The binder covered a patch of β-strands and adjoining loops on an Ecp2 effector protein domain-containing protein from Pleosporales. On this surface, aromatic side chains lay among threonines and charged groups.

Target sequence: MYLFTFTAILASAVTTASAAGCYSETGPGWGDLRQAANNAADAVCNGDSGGVAGNFDGNSKYACRNLGETMKAEFWVTGTGSLSDQDCKFGLKEEINGCGWGGENTHGSFYYRSDPNDGQC

Starting binder, an 86-residue miniprotein: SERRALVDRYARQFREEVAAGLEELLQRRGVSPEKLERFRRISAEIEAYFEQLKEEAEQPTLAMIEMKADAAFHQIGKLAKRLLAQ

This is the structural model for those sequences.
Amino acid sequence: MYLFTFTAILASAVTTASAAGCYSETGPGWGDLRQAANNAADAVCNGDSGGVAGNFDGNSKYACRNLGETMKAEFWVTGTGSLSDQDCKFGLKEEINGCGWGGENTHGSFYYRSDPNDGQC
Amino acid sequence: SERRALVDRYARQFREEVAAGLEELLQRRGVSPEKLERFRRISAEIEAYFEQLKEEAEQPTLAMIEMKADAAFHQIGKLAKRLLAQ
């Protein structure tokens, strides 16, 4: 429902608590490194190699990838059950490609967080 | 409930420790009124987020509540750091 949300959209969307969606511009965005972030999601979604896919028992898994010399991508996945590499990639990439400054959301039975940050892993 | 109490604890920690401390730091460093207003607006949005999370506290697992709180704390910290660097 998009009921009268005609108020000026904040440049930031922390108010997306209802959708648990995109972060506000509180820090760096993906910018020109969005493709590198997508490649990083591919790399961390490898349950056989200790990535953030695979089996969950109500816990969180975390991974970090450098996107260059000054930016990193941080990923979290939380849930219960078995998460395929394919579903893992989809969930993390929705927060990369759908959110300019990162985001968090549920996709299927898992909760994903993809977050661009200054610095290196 | 345990989940509602946990959310309430994080909300108080956010308001009374994290946001308050960062606002004092920004004021002490003399950031512009415009930057302070932006910080206060985002802080208020995060407080509203915690109120909604408290209302929905029985749906997410404890681990999900902790992740959501961590993300909120991280975002306000990033904002303060950015405002100090400008």
């Amino acid at each position: 429902m998009y009921l009268f949300t005609f108020t000026a959209i904040l440049a930031s969307a922390v108010t997306t608590a209802s959708a648990a969606g995109c972060y506000s511009e509180t820090g760096p965005g993906w910018g020109d490194l969005r493709q590198a972030a997508n490649n990083a999601a591919d790399a961390v979604c490898n349950g056989d190699s200790g990535g953030v896919a695979g089996n969950f028992d109500g816990n969180s898994k975390y991974a970090c990838r450098n996107l260059g010399e000054t930016m990193k991508a941080e990923f979290w996945v939380t849930g219960t059950g078995s998460l395929s590499d394919q579903d893992c990639k989809f969930g993390l990439k929705e927060e990369i490609n759908g959110c300019g400054w990162g985001g968090e959301n549920t996709h299927g039975s898992f909760y994903y967080r993809s977050d661009p940050n200054d610095g290196q892993c | 409930s345990e989940r509602r109490a946990l959310v309430d604890r994080y909300a108080r920690q956010f308001r009374e420790e994290v946001a308050a401390g960062l606002e004092e730091l920004l004021q002490r460093r003399g950031v512009s009124p415009e930057k302070l207003e932006r910080f206060r607006r985002i802080s208020a949005e995060i407080e509203a987020y915690f109120e909604q999370l408290k209302e929905e506290a029985e749906q997410p697992t404890l681990a999900m509540i902790e992740m959501k709180a961590d993300a909120a704390f991280h975002q306000i910290g990033k904002l303060a750091k950015r405002l100090l660097a400008q």

At the outset, the binder made nearly all its contacts through helix 3. All structures and binding outcomes described here were computed, not measured.

## Variant 1: Q52R

Here Q52R kept predicted binding steady. Gln52, in the binder's helix 2, had only grazed target Ala17, and arginine found no lasting partner in the shifted pose. With apparently little lost or gained, the starting design remained the parent.

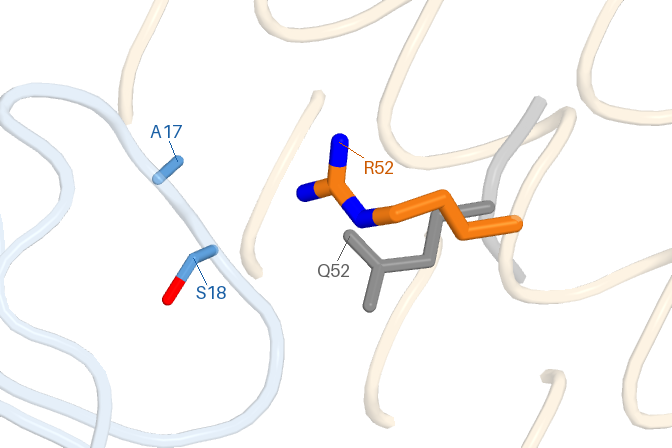
Q52R beside target Ala17 and Ser18, with the old side chain in gray, the new one in orange and target residues in blue. In every panel, a dashed line is a polar contact in that particular model; only those that persist from model to model count as bonds in the text.

## Variant 2: Q52R/P60F

For Q52R/P60F, the result was a large predicted gain over the parent. Binder loop residue Pro60 had made no lasting contact, whereas phenylalanine brushed target Thr106. The pose shifted: binder Met64 met target Phe110, binder Lys68 traded a hydrogen bond to target Tyr111 for a salt bridge with Glu104, and binder Met67 exchanged packing against target Arg113 for a backbone hydrogen bond.

Since Q52R alone had been neutral, P60F probably drove the gain, perhaps by reseating the binder. Both swaps were carried forward.

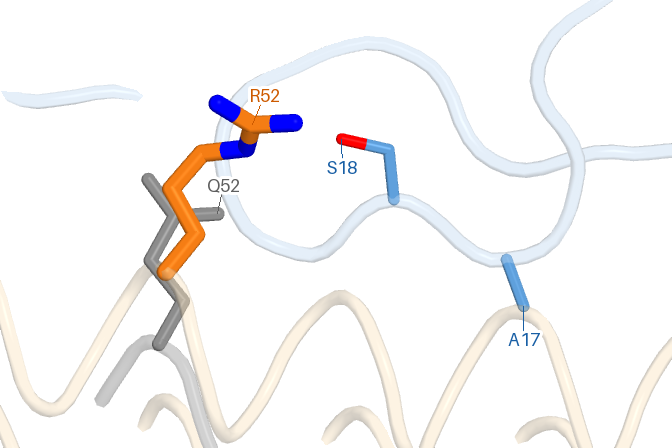
Q52R near target Ala17 and Ser18.

## Variant 3: R38F/A71L

The R38F/A71L variant's engagement with the target was predicted to fade sharply. In the parent, Arg38 in helix 2 had hydrogen-bonded to the backbone of target Glu25, and Ala71 in helix 3 had rested against target Tyr23. No reliable pose emerged, so the effects of losing a donor and adding bulk could not be separated.

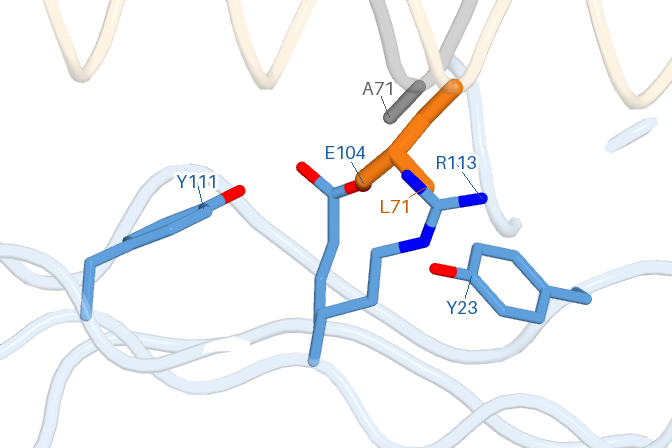
A71L among target Tyr23, Glu104, Tyr111 and Arg113.

## Variant 4: K78E

K78E greatly lowered predicted binding. Lys78, in the binder's helix 3, had lain against target Thr26, formed a salt bridge with Asp115, and hydrogen-bonded to Asn117 and the Pro116 backbone. The variant could not be placed reliably, plausibly because glutamate brought a negative charge to a site suited to a positive donor.

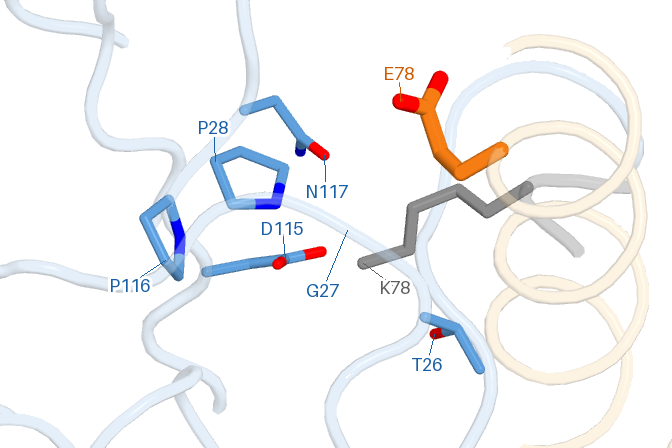
K78E with target Thr26, Asp115, Pro116 and Asn117.

## Variant 5: M67W

Modelled binding for M67W showed a large loss relative to the parent. From helix 3, binder Met67 had nestled against target Trp76, Thr78 and Tyr111. Tryptophan kept the last two but lost Trp76 and the backbone hydrogen bond to target Arg113. Its rigid ring probably forced the accompanying shift in pose, and new contacts along the binder's helix 2 did not compensate.

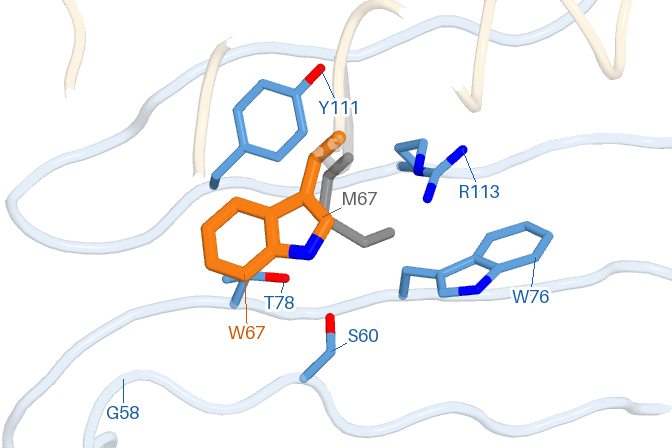
M67W with target Trp76, Thr78, Tyr111 and Arg113.

## Variant 6: I46L

With I46L, predicted engagement intensified. Neither isoleucine nor leucine at this helix 2 position held a contact with the target. The pose shifted, however, so that binder Glu45 hydrogen-bonded to target Ser24, and binder Tyr49 both leaned on and hydrogen-bonded to target Glu104. Leucine may have acted indirectly, by changing how the helix sat. This variant became the parent.

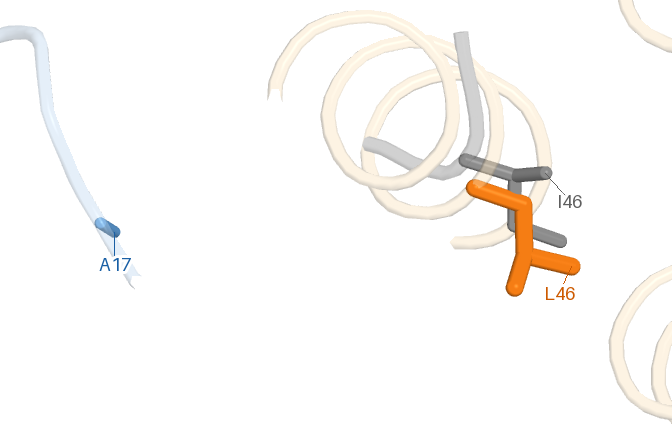
I46L shown with target Ala17.

## Variant 7: R38K/L79Y

Here R38K/L79Y left computed binding about level, and the parent was kept. Binder Lys38 dropped arginine's hydrogen bond to the target Glu25 backbone. Binder Tyr79, in helix 3, covered target Thr26 as leucine had, and binder Ile42 joined it there, possibly offsetting the lost bond.

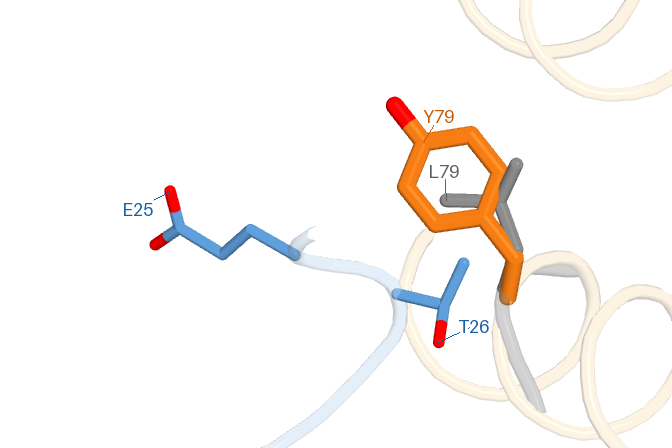
L79Y beside target Glu25 and Thr26.

## Variant 8: R38Y/F60Y

For R38Y/F60Y, the prediction was a heavy loss against the parent. Binder Arg38 had bonded to the target Glu25 backbone, and binder Phe60 had by now settled onto target Thr106. Without a dependable pose for the variant, the contacts could not explain the loss.

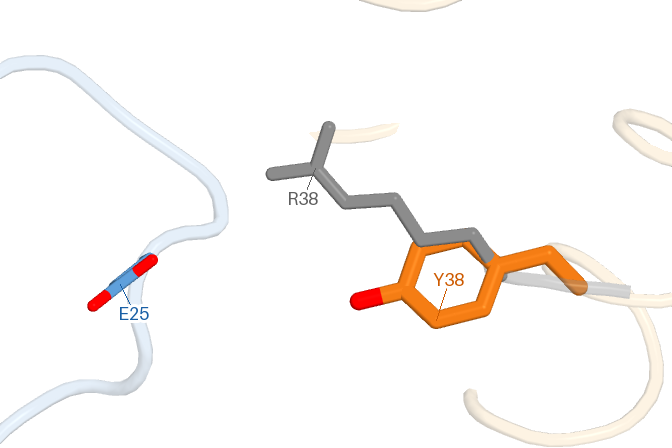
R38Y near target Glu25.

## Variant 9: R38K/F60Y

The R38K/F60Y variant's modelled engagement remained steady, leaving the parent in place. Binder Lys38 this time preserved the bond to the target Glu25 backbone, and binder Tyr60 kept the contact with target Thr106. Because F60Y was tolerated here, R38Y was the likelier cause of the preceding loss.

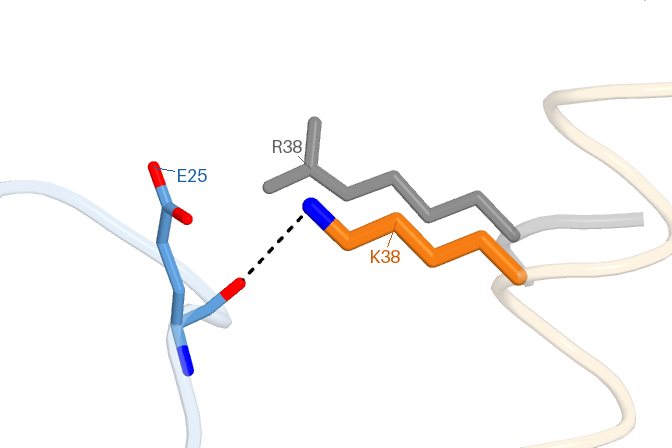
R38K near target Glu25.

## Variant 10: K78L

K78L lowered predicted binding steeply. Leucine still touched target Thr26, but gave up Gly27 and all of lysine's polar links to Asp115, Pro116 and Asn117. As both a neutral and an acidic replacement had fared badly, the site appeared to need lysine's charged, hydrogen-bonding tip.

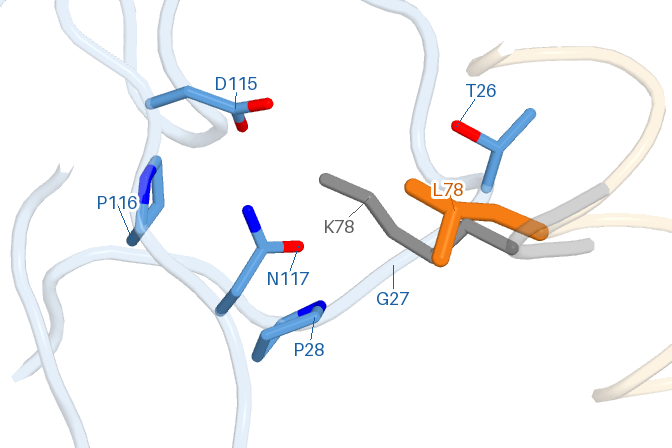
K78L with target Thr26, Gly27, Asp115, Pro116 and Asn117.

## Variant 11: E55H/L79S

The computed result for E55H/L79S was a loss relative to the parent. Binder position 55, in helix 2, had no lasting target contact before or after. Binder Ser79 stayed against target Thr26 and added a hydrogen bond between their backbones. Serine's smaller surface or weaker helix preference might have mattered, but the contacts did not account for the decline, and neither swap was isolated.

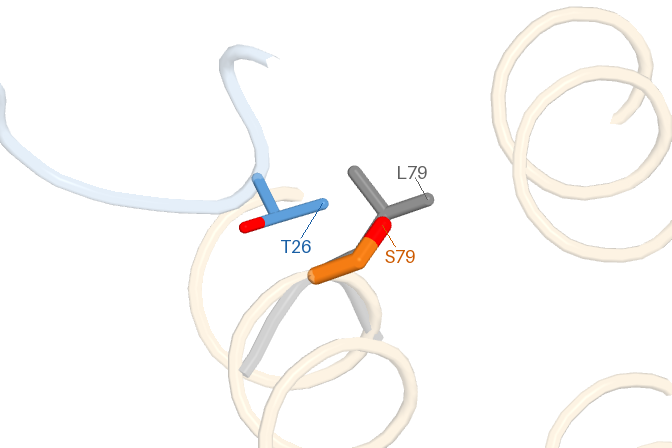
L79S beside target Thr26.

## Variant 12: H74R/Q75G

With H74R/Q75G, both in helix 3, predicted engagement fell far below the parent's. Binder His74 had hydrogen-bonded to target Asp115 and Asn117. Arginine formed salt bridges with target Glu74 and Asp115, but came close to the like charge of target Arg113.

Binder Gln75 had lain against target Tyr23 and bonded to Thr26 and Asp115, whereas glycine scarcely reached Thr26. The pose shifted and helix 2 lost hydrogen bonds to the target. Repulsion, lost contacts and glycine's flexibility could each have contributed.

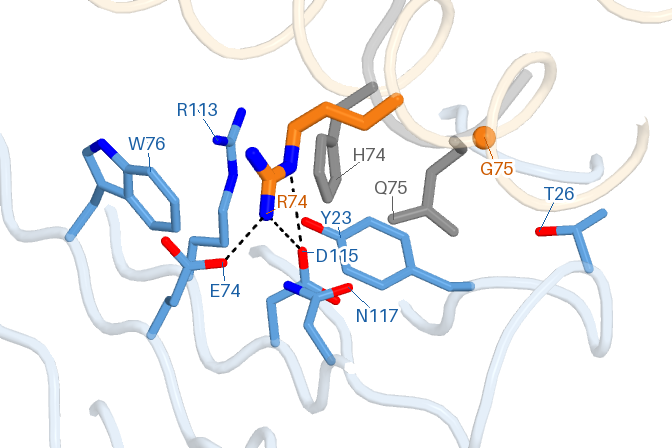
H74R/Q75G among target Tyr23, Thr26, Glu74, Arg113, Asp115 and Asn117.

## Variant 13: R52L/A63T

Here R52L/A63T held predicted binding steady. Binder Arg52 had touched target Ala19, and leucine extended this contact to Ala17 and Ser18. Binder Ala63 had skimmed target Gly58 and Thr78, whereas threonine bonded to the former's backbone and pressed against the latter. The added contacts brought no clear advantage, and neither swap was kept.

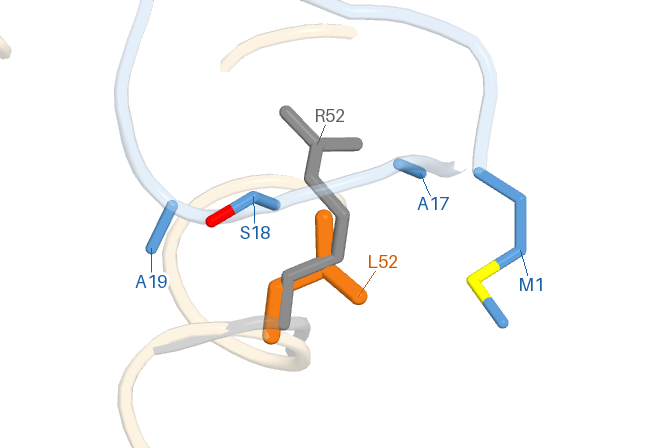
R52L with target Ala17, Ser18 and Ala19.

## Variant 14: R52E

For R52E, modelled binding was on a par with the parent, which was retained. Glutamate lost arginine's contact with target Ala19. Tolerance of even a charge reversal suggested that binder position 52 contributed little.

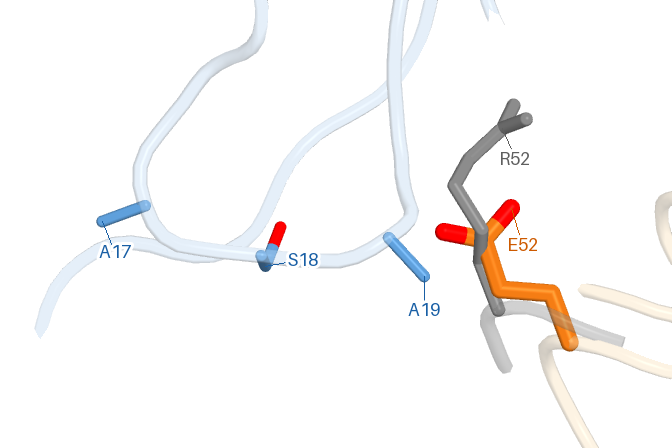
R52E near target Ala17, Ser18 and Ala19.

## Variant 15: K68N

The K68N variant's engagement was predicted to weaken greatly. Lys68, in the binder's helix 3, had lain along target Tyr111 and paired with Glu104. The shorter, neutral asparagine offered only a hydrogen bond to Tyr111. In the shifted pose, binder Tyr49 left target Glu104 and binder Phe60 left target Thr106, suggesting that lysine had helped hold the wider interface in register.

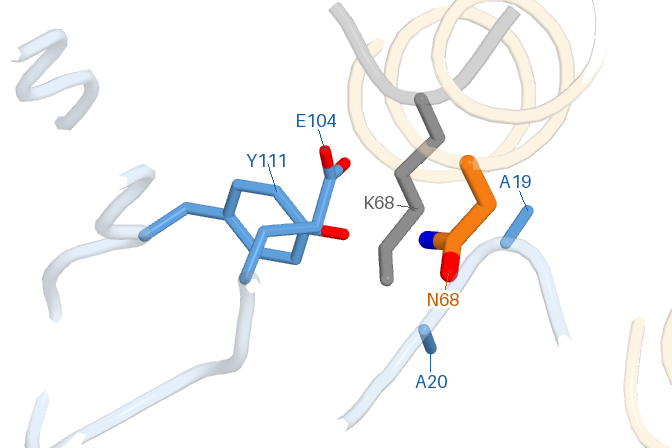
K68N with target Glu104 and Tyr111.

## Variant 16: L53R

L53R sharply lowered computed binding. Leu53, in the binder's helix 2, had made only glancing contact with target Ala19. Arginine gained a salt bridge to target Glu104, but binder Tyr49 lost its packing against target Ala19 and Glu104, and binder Phe60 parted from target Thr106. The new ion pair seemingly displaced more useful contacts.

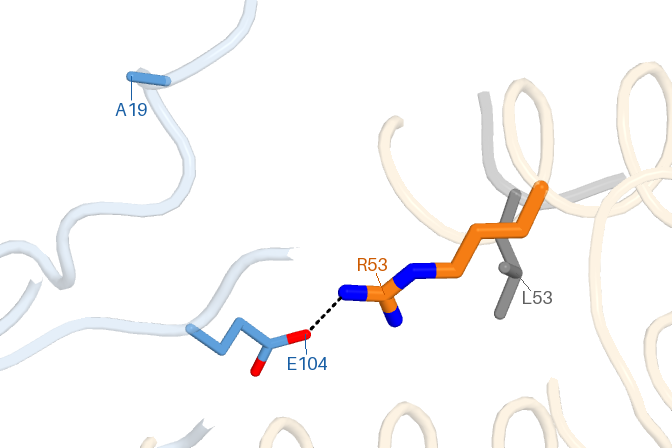
L53R beside target Ala19 and Glu104.

## The design and its target

The best design overall was variant 6, carrying I46L/Q52R/P60F, and its predicted binding was far better than that of the start.

Final sequence: SERRALVDRYARQFREEVAAGLEELLQRRGVSPEKLERFRRISAELEAYFERLKEEAEQFTLAMIEMKADAAFHQIGKLAKRLLAQ

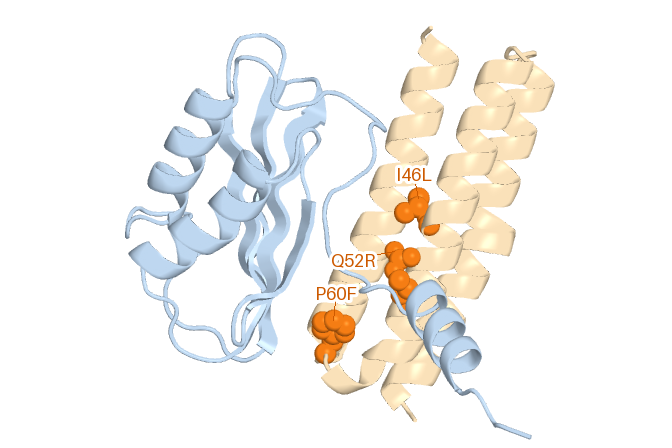
The whole final complex, with the target in pale blue, the binder in pale orange and the side chains changed by I46L/Q52R/P60F as orange spheres.

The predictions favored an interface carried by the binder's helix 3, with long, positive side chains at Lys68 and Lys78 facing target Glu104 and Asp115, respectively. Flexible, hydrophobic binder Met67 suited the patch formed by target Trp76, Thr78 and Tyr111, and the binder's hydrogen-bonding His74 and Gln75 were better kept than replaced together. Elsewhere on the binder, the predictions favored an aromatic ring at 60, leucine at 46 and 53, and arginine or lysine at 38, while position 52 accepted varied chemistry.

They argued against removing either helix 3 lysine's charge, enlarging 67 to tryptophan or placing arginine at 53. Aromatics at 38, leucine at 71 and serine at 79 were also disfavored, though only in paired swaps. On this surface, a new salt bridge did not make up for disturbing the packing and hydrogen bonds already in place.